# Fitting a minibinder to a Helicobacter methyltransferase domain

How do you cover a protein surface that is oily in one spot and charged right beside it? That is the problem posed by this site on a Methyltransferase FkbM domain-containing protein from Helicobacter. A helix and several neighbouring strands present aromatic rings and aliphatic side chains, mixed with arginines and backbone groups that need a hydrogen-bonding partner once water is pushed aside.

The target sequence, which may be one domain of the protein: MLNYSSIFIKIDIEGEELHALFGMQQIIKHYHPILAISVYHGISDFYTIPQYILSLYKNYRIYFRHYSQGLIESVMFFIPLGVN

The starting design, a helical minibinder of 94 residues: QNPKDFVKAGFNPKTFKDLMFVGFIDFLQTMLETGSVKKAFDAVERAISSSGVSKKDKARARRIFSEARKKVAPYASSPKASVGVFFSYILKQL

Structure prediction before any mutation:
């Protein structure tokens, strides 16, 4: 069995995260990589980014990492469920 | 990065701040899955009830989420707007 849960992609490009996700949609749809997406650039990022990612692969678990220096420094992690 | 700093849906929070973020994640995930503000607040209440925080902190969280429910109610037909209003309100309480 291939262990594609070890593929890790981090996106932190100052509000262009959704555009980058569009560009990698086939990878997400077929390989379900672990994603780390910065969501501090706007409140709508907290909805639109996970909405799009889950539209490509519904079996992600959402993790939220918050740096202690304020809510703006927030990252959502998308971890594929261990089963398919 | 330190994976011990993660907050996730289903995480059992031990601090008031962590409970607020778990509530947010549970609200968000339920809205994405169902589009239902009612089900999303049901998920938030389950998170409060099962959390490891004190009774005082549970009561404080319930007051905050009850007020959030009032602010979200006019936007219930829009899951995106509901999440935005919920999160904006929760941020102000931290």

Every structure and binding outcome here comes from computation, and none has been measured. Each variant makes one mutation in the current lead, meaning the best design so far, and is compared with it.

## Helix 1 and the target's strands

Binder F6, in helix 1, rests against the target's Y63, R65 and F77. Where does the F6V variant stand relative to the starting design? Ahead of it in predicted binding, so F6V becomes the current lead.

Valine touches the same target residues, but the binder shifts its pose. Binder V7 now meets the target's Y63 and I79, and binder I25 reaches target I62. In exchange, binder D5 loses its salt bridge to target R65, V7 its backbone hydrogen bond to target F64, and K8 its contact with target Y63. The smaller side chain probably lets the helices settle into a better overall fit.

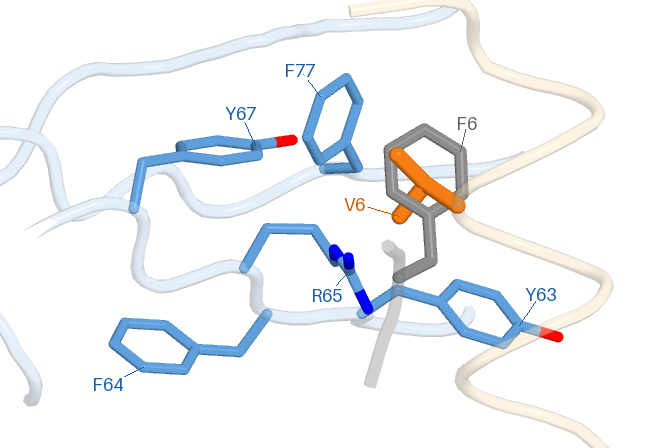
F6V beside target Y63, F64, R65, Y67 and F77, with the old side chain gray, the new one orange and the target's residues blue. These views use one predicted model apiece and draw its polar contacts as dashes; the text follows the consensus of the predictions, so the two can differ.

## Along the target's helix

Binder S88, in helix 5, only grazes target I43. Would S88N make the binder worse or better? Neither, according to the prediction, and the lead stays. Asparagine is just as marginal a neighbour for I43, and the loss of contact between binder F87 and target L71 has no evident cost.

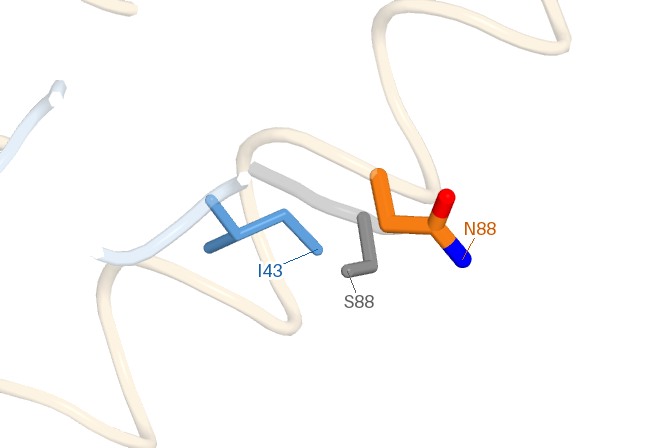
S88N next to target I43.

In the same helix, binder P79 lies against the ring of target Y47. What does P79I do to complex formation? It is predicted to disfavour it, so proline stays. Isoleucine still touches Y47, but binder L28 no longer does. A branched side chain may fit this tyrosine less neatly than proline's compact ring, disturbing the packing nearby.

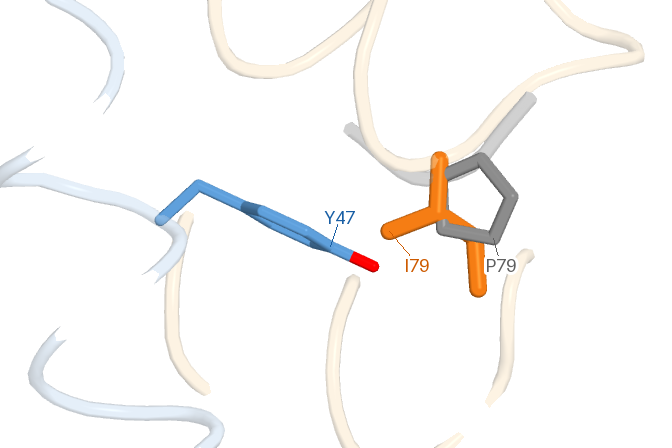
P79I next to target Y47.

From helix 2, binder L32 spans the target's Y47, P50, Q51 and L54. How does L32M change affinity? It is expected to lower it, and the mutation is dropped.

Methionine keeps only Q51 and L54, and the pose shifts. New contacts form, including a hydrogen bond from binder D18 to target H66, but binder P79 and K80 both leave target Y47. Leucine's forked tip seems to seat the binder on this helix better than a flexible, unbranched chain.

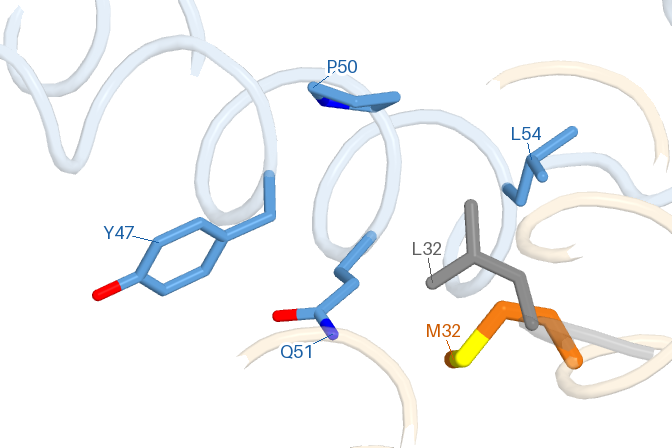
L32M among target Y47, P50, Q51 and L54.

## Around the strand that carries target R61

Binder F11, in helix 1, makes only glancing contact with target Y63. Would F11I bind better or worse than the current lead? About the same, as modelled, so it is not kept. Isoleucine also scarcely reaches Y63. A few contacts rearrange elsewhere, but exchanging one loosely engaged hydrophobic group for another apparently offers little.

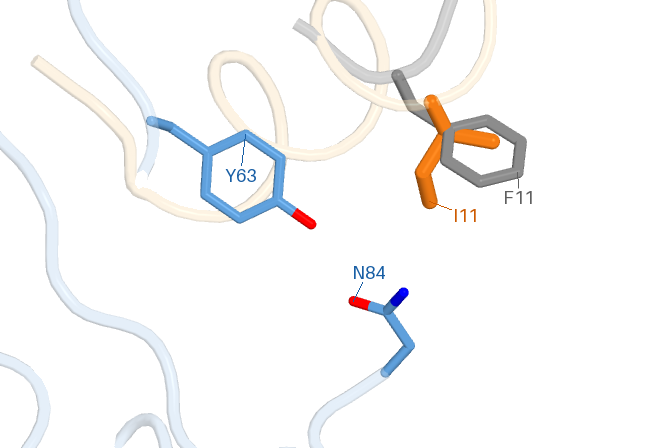
F11I with target Y63 and N84.

Binder Q29, in helix 2, hydrogen-bonds to target R61 and to the backbone of target Y60 and I62, while also leaning on I62. Gain, loss or no change from Q29W? A large predicted loss, and the lead stands. The variant cannot be placed on the target with confidence, so there are no new contacts to read. Most likely the bulky indole has no room so close to the strand.

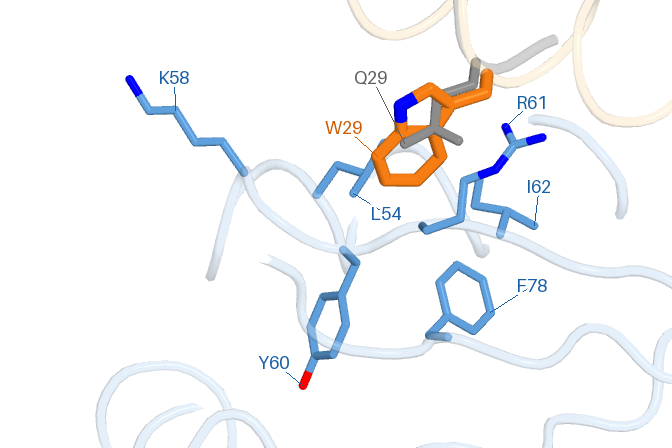
Q29W laid onto the earlier design's pose, with target L54, K58, Y60, R61, I62 and F78.

Q29E replaces that same glutamine, with its links to target Y60, R61 and I62. Where does this variant stand against the current lead? Level with it in predicted binding, so glutamine remains.

Glutamate gives up the backbone hydrogen bonds and forms a salt bridge with target R61, which plausibly compensates. Those bonds thus look replaceable, supporting the idea that tryptophan's trouble is its size.

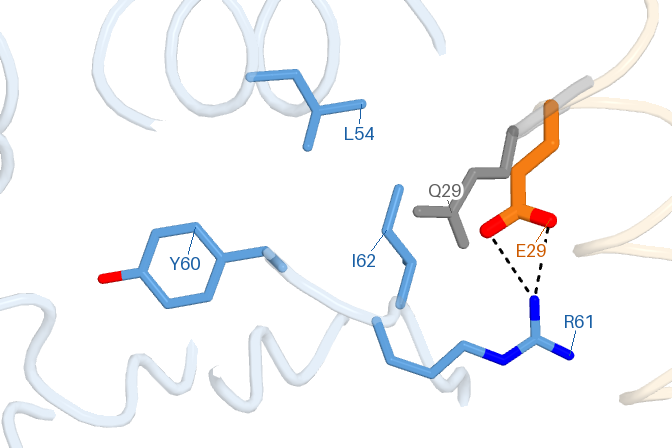
Q29E with target L54, Y60, R61 and I62.

## The cluster around target Y47

Binder K80, in helix 5, runs alongside the target's S44 and Y47. Would K80L make binding worse or better? Worse, by the calculation, and lysine is retained. Leucine holds on to Y47 but loses S44. Lysine's longer chain and polar tip may be better suited to covering a ring and then reaching a polar neighbour.

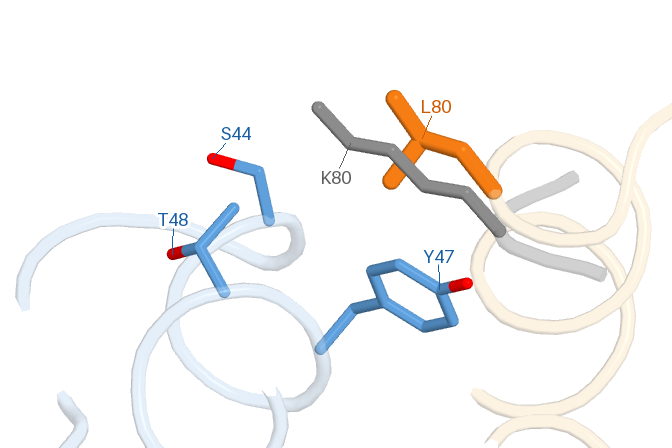
K80L beside target S44, Y47 and T48.

Binder L28, in helix 2, nestles against target Y47 and P50. What should L28I do to complex formation? It is predicted to be disfavoured, leaving the lead unchanged.

Isoleucine contacts target F46 instead. Binder Q29 also loses its hydrogen bond to the backbone of target Y60, and binder L32 loses target L54. Because the two side chains are isomers, shape is the likely cause: isoleucine branches closer to the backbone and puts its bulk in a different place.

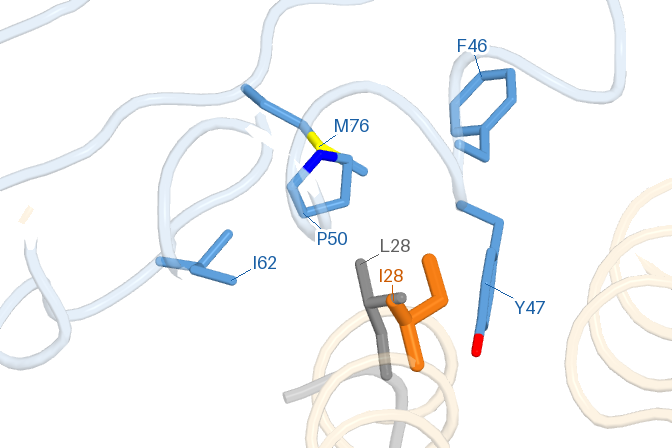
L28I among target F46, Y47, P50, I62 and M76.

P79V puts a valine where the binder's proline meets target Y47. How does it change affinity? The prediction is that it lowers it, so it is set aside. Valine touches Y47 while binder L28 loses that contact, just as with isoleucine. Seeing the same pattern at two sizes suggests that proline's shape or backbone rigidity is what counts.

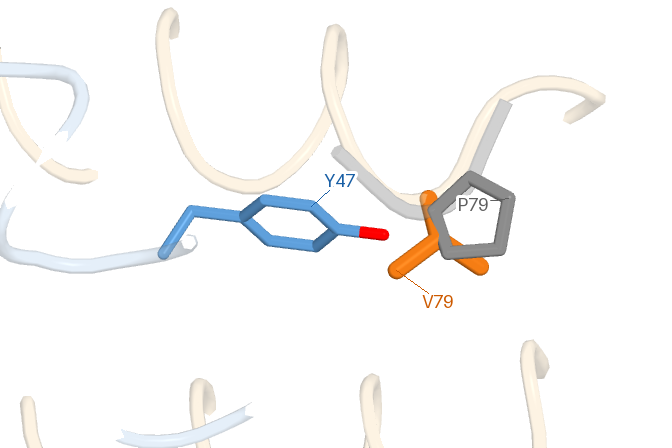
P79V next to target Y47.

## Across the strands and the target's N-terminus

Binder F21, in helix 2, sits against the target's F64 and H66. Would F21E bind better or worse than the current lead? Better, as modelled, and the lead becomes F6V/F21E.

Glutamate still touches F64, lies along target R65 and forms a salt bridge with it, and hydrogen-bonds to the backbone of H66. Binder K17 gains a hydrogen bond to that backbone too, although binder Q29 and L32 lose some contact. The likely advantage is that glutamate's carbon stem preserves some packing while its carboxylate satisfies polar groups that a phenyl ring cannot.

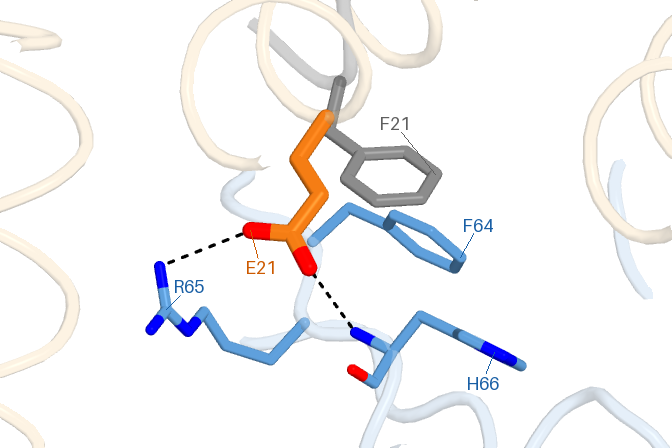
F21E with target F64, R65 and H66.

In this lead, binder F11 has no lasting contact with the target. Gain, loss or no change from F11E? A predicted gain, making F6V/F11E/F21E the current lead.

Glutamate forms a salt bridge with target R61 and both touches and hydrogen-bonds to target Y63. Binder Q29 also picks up a hydrogen bond to R61. Since isoleucine at position 11 makes no difference in an earlier lead, the benefit probably comes from these polar interactions more than from removing the ring.

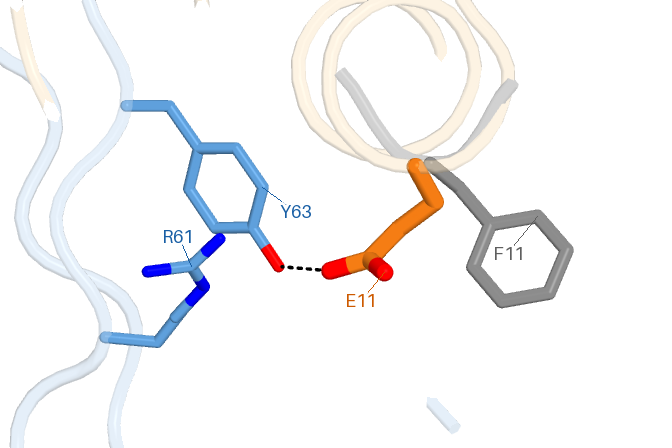
F11E with target R61 and Y63.

Binder K4, in helix 1, leans on Y4 near the target's N-terminus. Where does K4L stand relative to the current lead? Level in computed binding, so it is not carried forward. Leucine finds no steady partner, and a few contacts change elsewhere, suggesting that the lysine's contact contributes little.

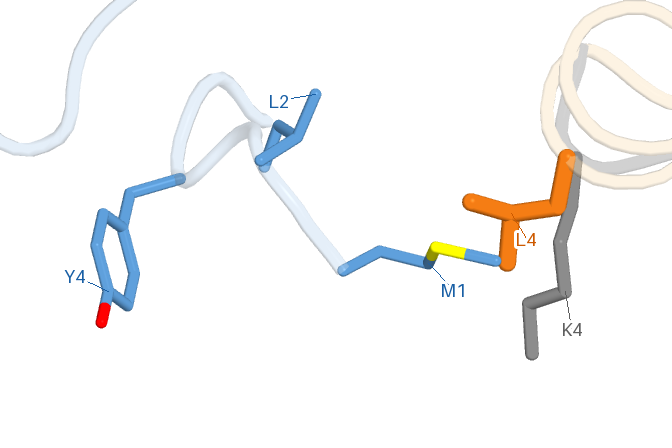
K4L near target M1, L2 and Y4.

## The target's aromatic patch and the rim of the site

Binder F24, in helix 2, touches both F46 on the target's helix and F64 on its strand. Would F24S make the binder worse or better? Better, in the prediction, and F24S joins the current lead.

Serine keeps only F64. Binder F87 now reaches that ring as well, while binder L28 loses target Y47 and binder L91 loses target H66. Removing a large side chain may relieve crowding and let F87 settle in, though the contacts alone do not clearly explain the gain.

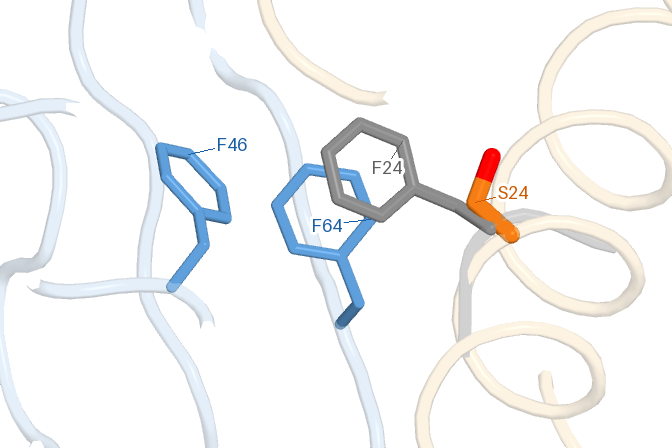
F24S with target F46 and F64.

Binder F87, in helix 5, now lies against target F46 and F64. What does F87G mean for complex formation? It is predicted to be strongly disfavoured, and phenylalanine stays. Glycine hardly reaches F46, and binder K80 loses target T48. Deleting the ring probably leaves a hollow in the hydrophobic interface, and glycine may also loosen the helix.

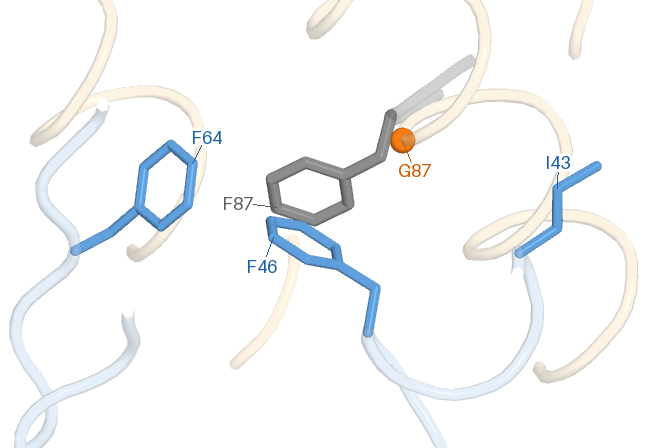
F87G among target I43, F46 and F64.

Out at the rim, binder K4 rests on target L2 in the current lead. How does K4R change affinity? It is expected to leave it unchanged, so the lead keeps lysine. Arginine preserves the charge but only brushes L2. Together with K4L, this suggests a position where neither charge nor close contact matters much.

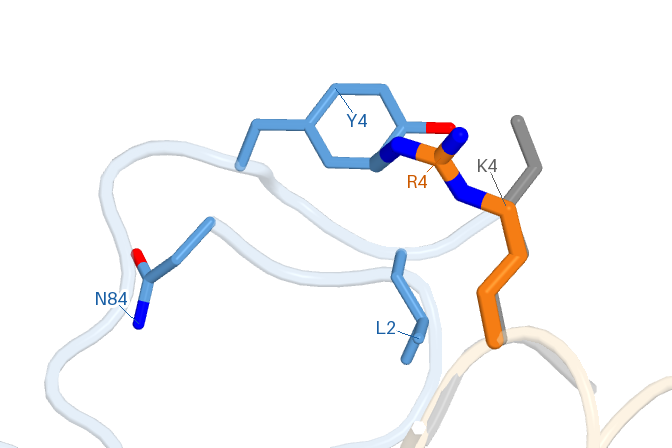
K4R near target L2, Y4 and N84.

Binder V83, in helix 5, is tucked against target F46 and Y47. Would V83L bind better or worse than the current lead? Worse, as computed, so valine is kept.

Leucine touches only Y47. Around it, binder L32, P79 and K80 lose their contacts with target Q51, Y47 and T48, respectively. The extra carbon may act as a wedge, easing the neighbouring side chains away from the target's helix.

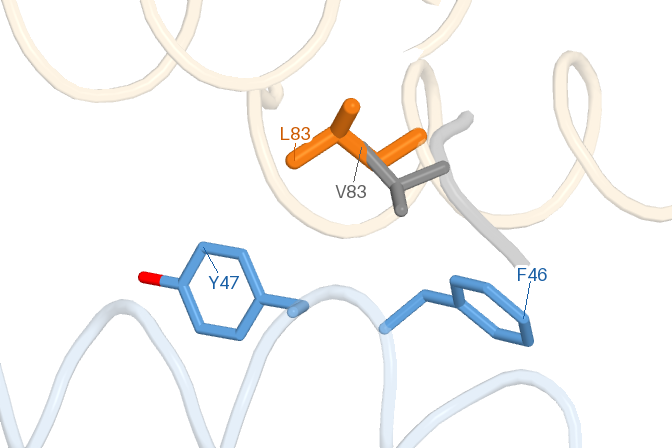
V83L beside target F46 and Y47.

Next door, binder G84 is only just in reach of target I43. Gain, loss or no change from G84I? No predicted change, and the lead stays as it is. Isoleucine makes contact with target I43 and S44, but binder S88 loses I43 and binder K80 loses target T48. The new packing appears to replace existing contacts without adding to them.

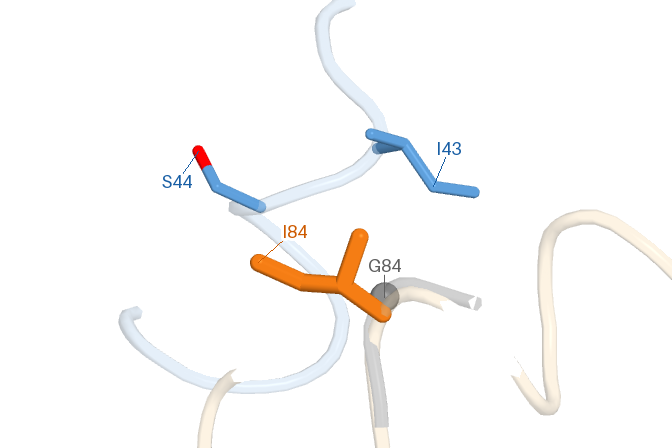
G84I beside target I43 and S44.

## The interface as a whole

The best design overall is F6V/F11E/F21E/F24S. It ranks far above the start in predicted binding, and its interface is modelled with confidence.

Its sequence: QNPKDVVKAGENPKTFKDLMEVGSIDFLQTMLETGSVKKAFDAVERAISSSGVSKKDKARARRIFSEARKKVAPYASSPKASVGVFFSYILKQL

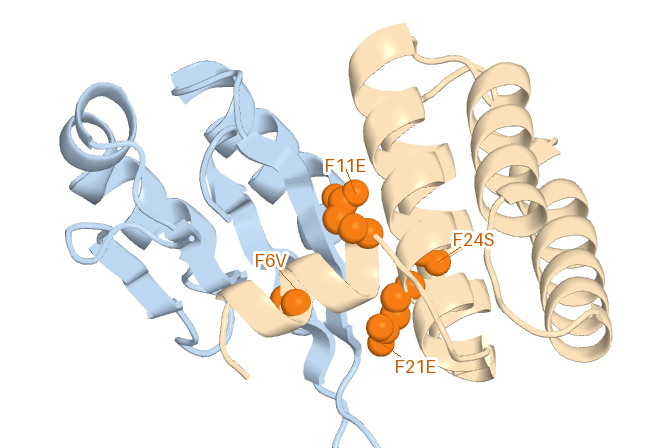
The whole final complex, with the target pale blue, the binder pale orange and the side chains that differ from the start as orange spheres.

On the target's helix, the predictions favor closely fitted hydrophobic packing around F46, Y47 and P50. That means binder leucines at 28 and 32, proline at 79, valine at 83 and the long chain of lysine at 80. A large ring at binder position 87 links target F46 and F64, while position 24, facing the same patch, does better with a small serine than with another ring.

On the strands, the predictions favor glutamates at binder positions 11 and 21, paired with target R61 and R65 and hydrogen-bonded to target Y63 and the H66 backbone. Binder position 6 prefers a compact valine to phenylalanine, and position 29 suits a slim polar side chain, either glutamine or glutamate. Binder positions 4, 84 and 88 tolerate the substitutions tried.

The changes to avoid, by these predictions, are above all a bulky ring at binder position 29 and the removal of the side chain at 87. Even conservative swaps at 28, 32 and 83 lower predicted binding, so against the target's helix a side chain needs a matching shape as well as an oily surface.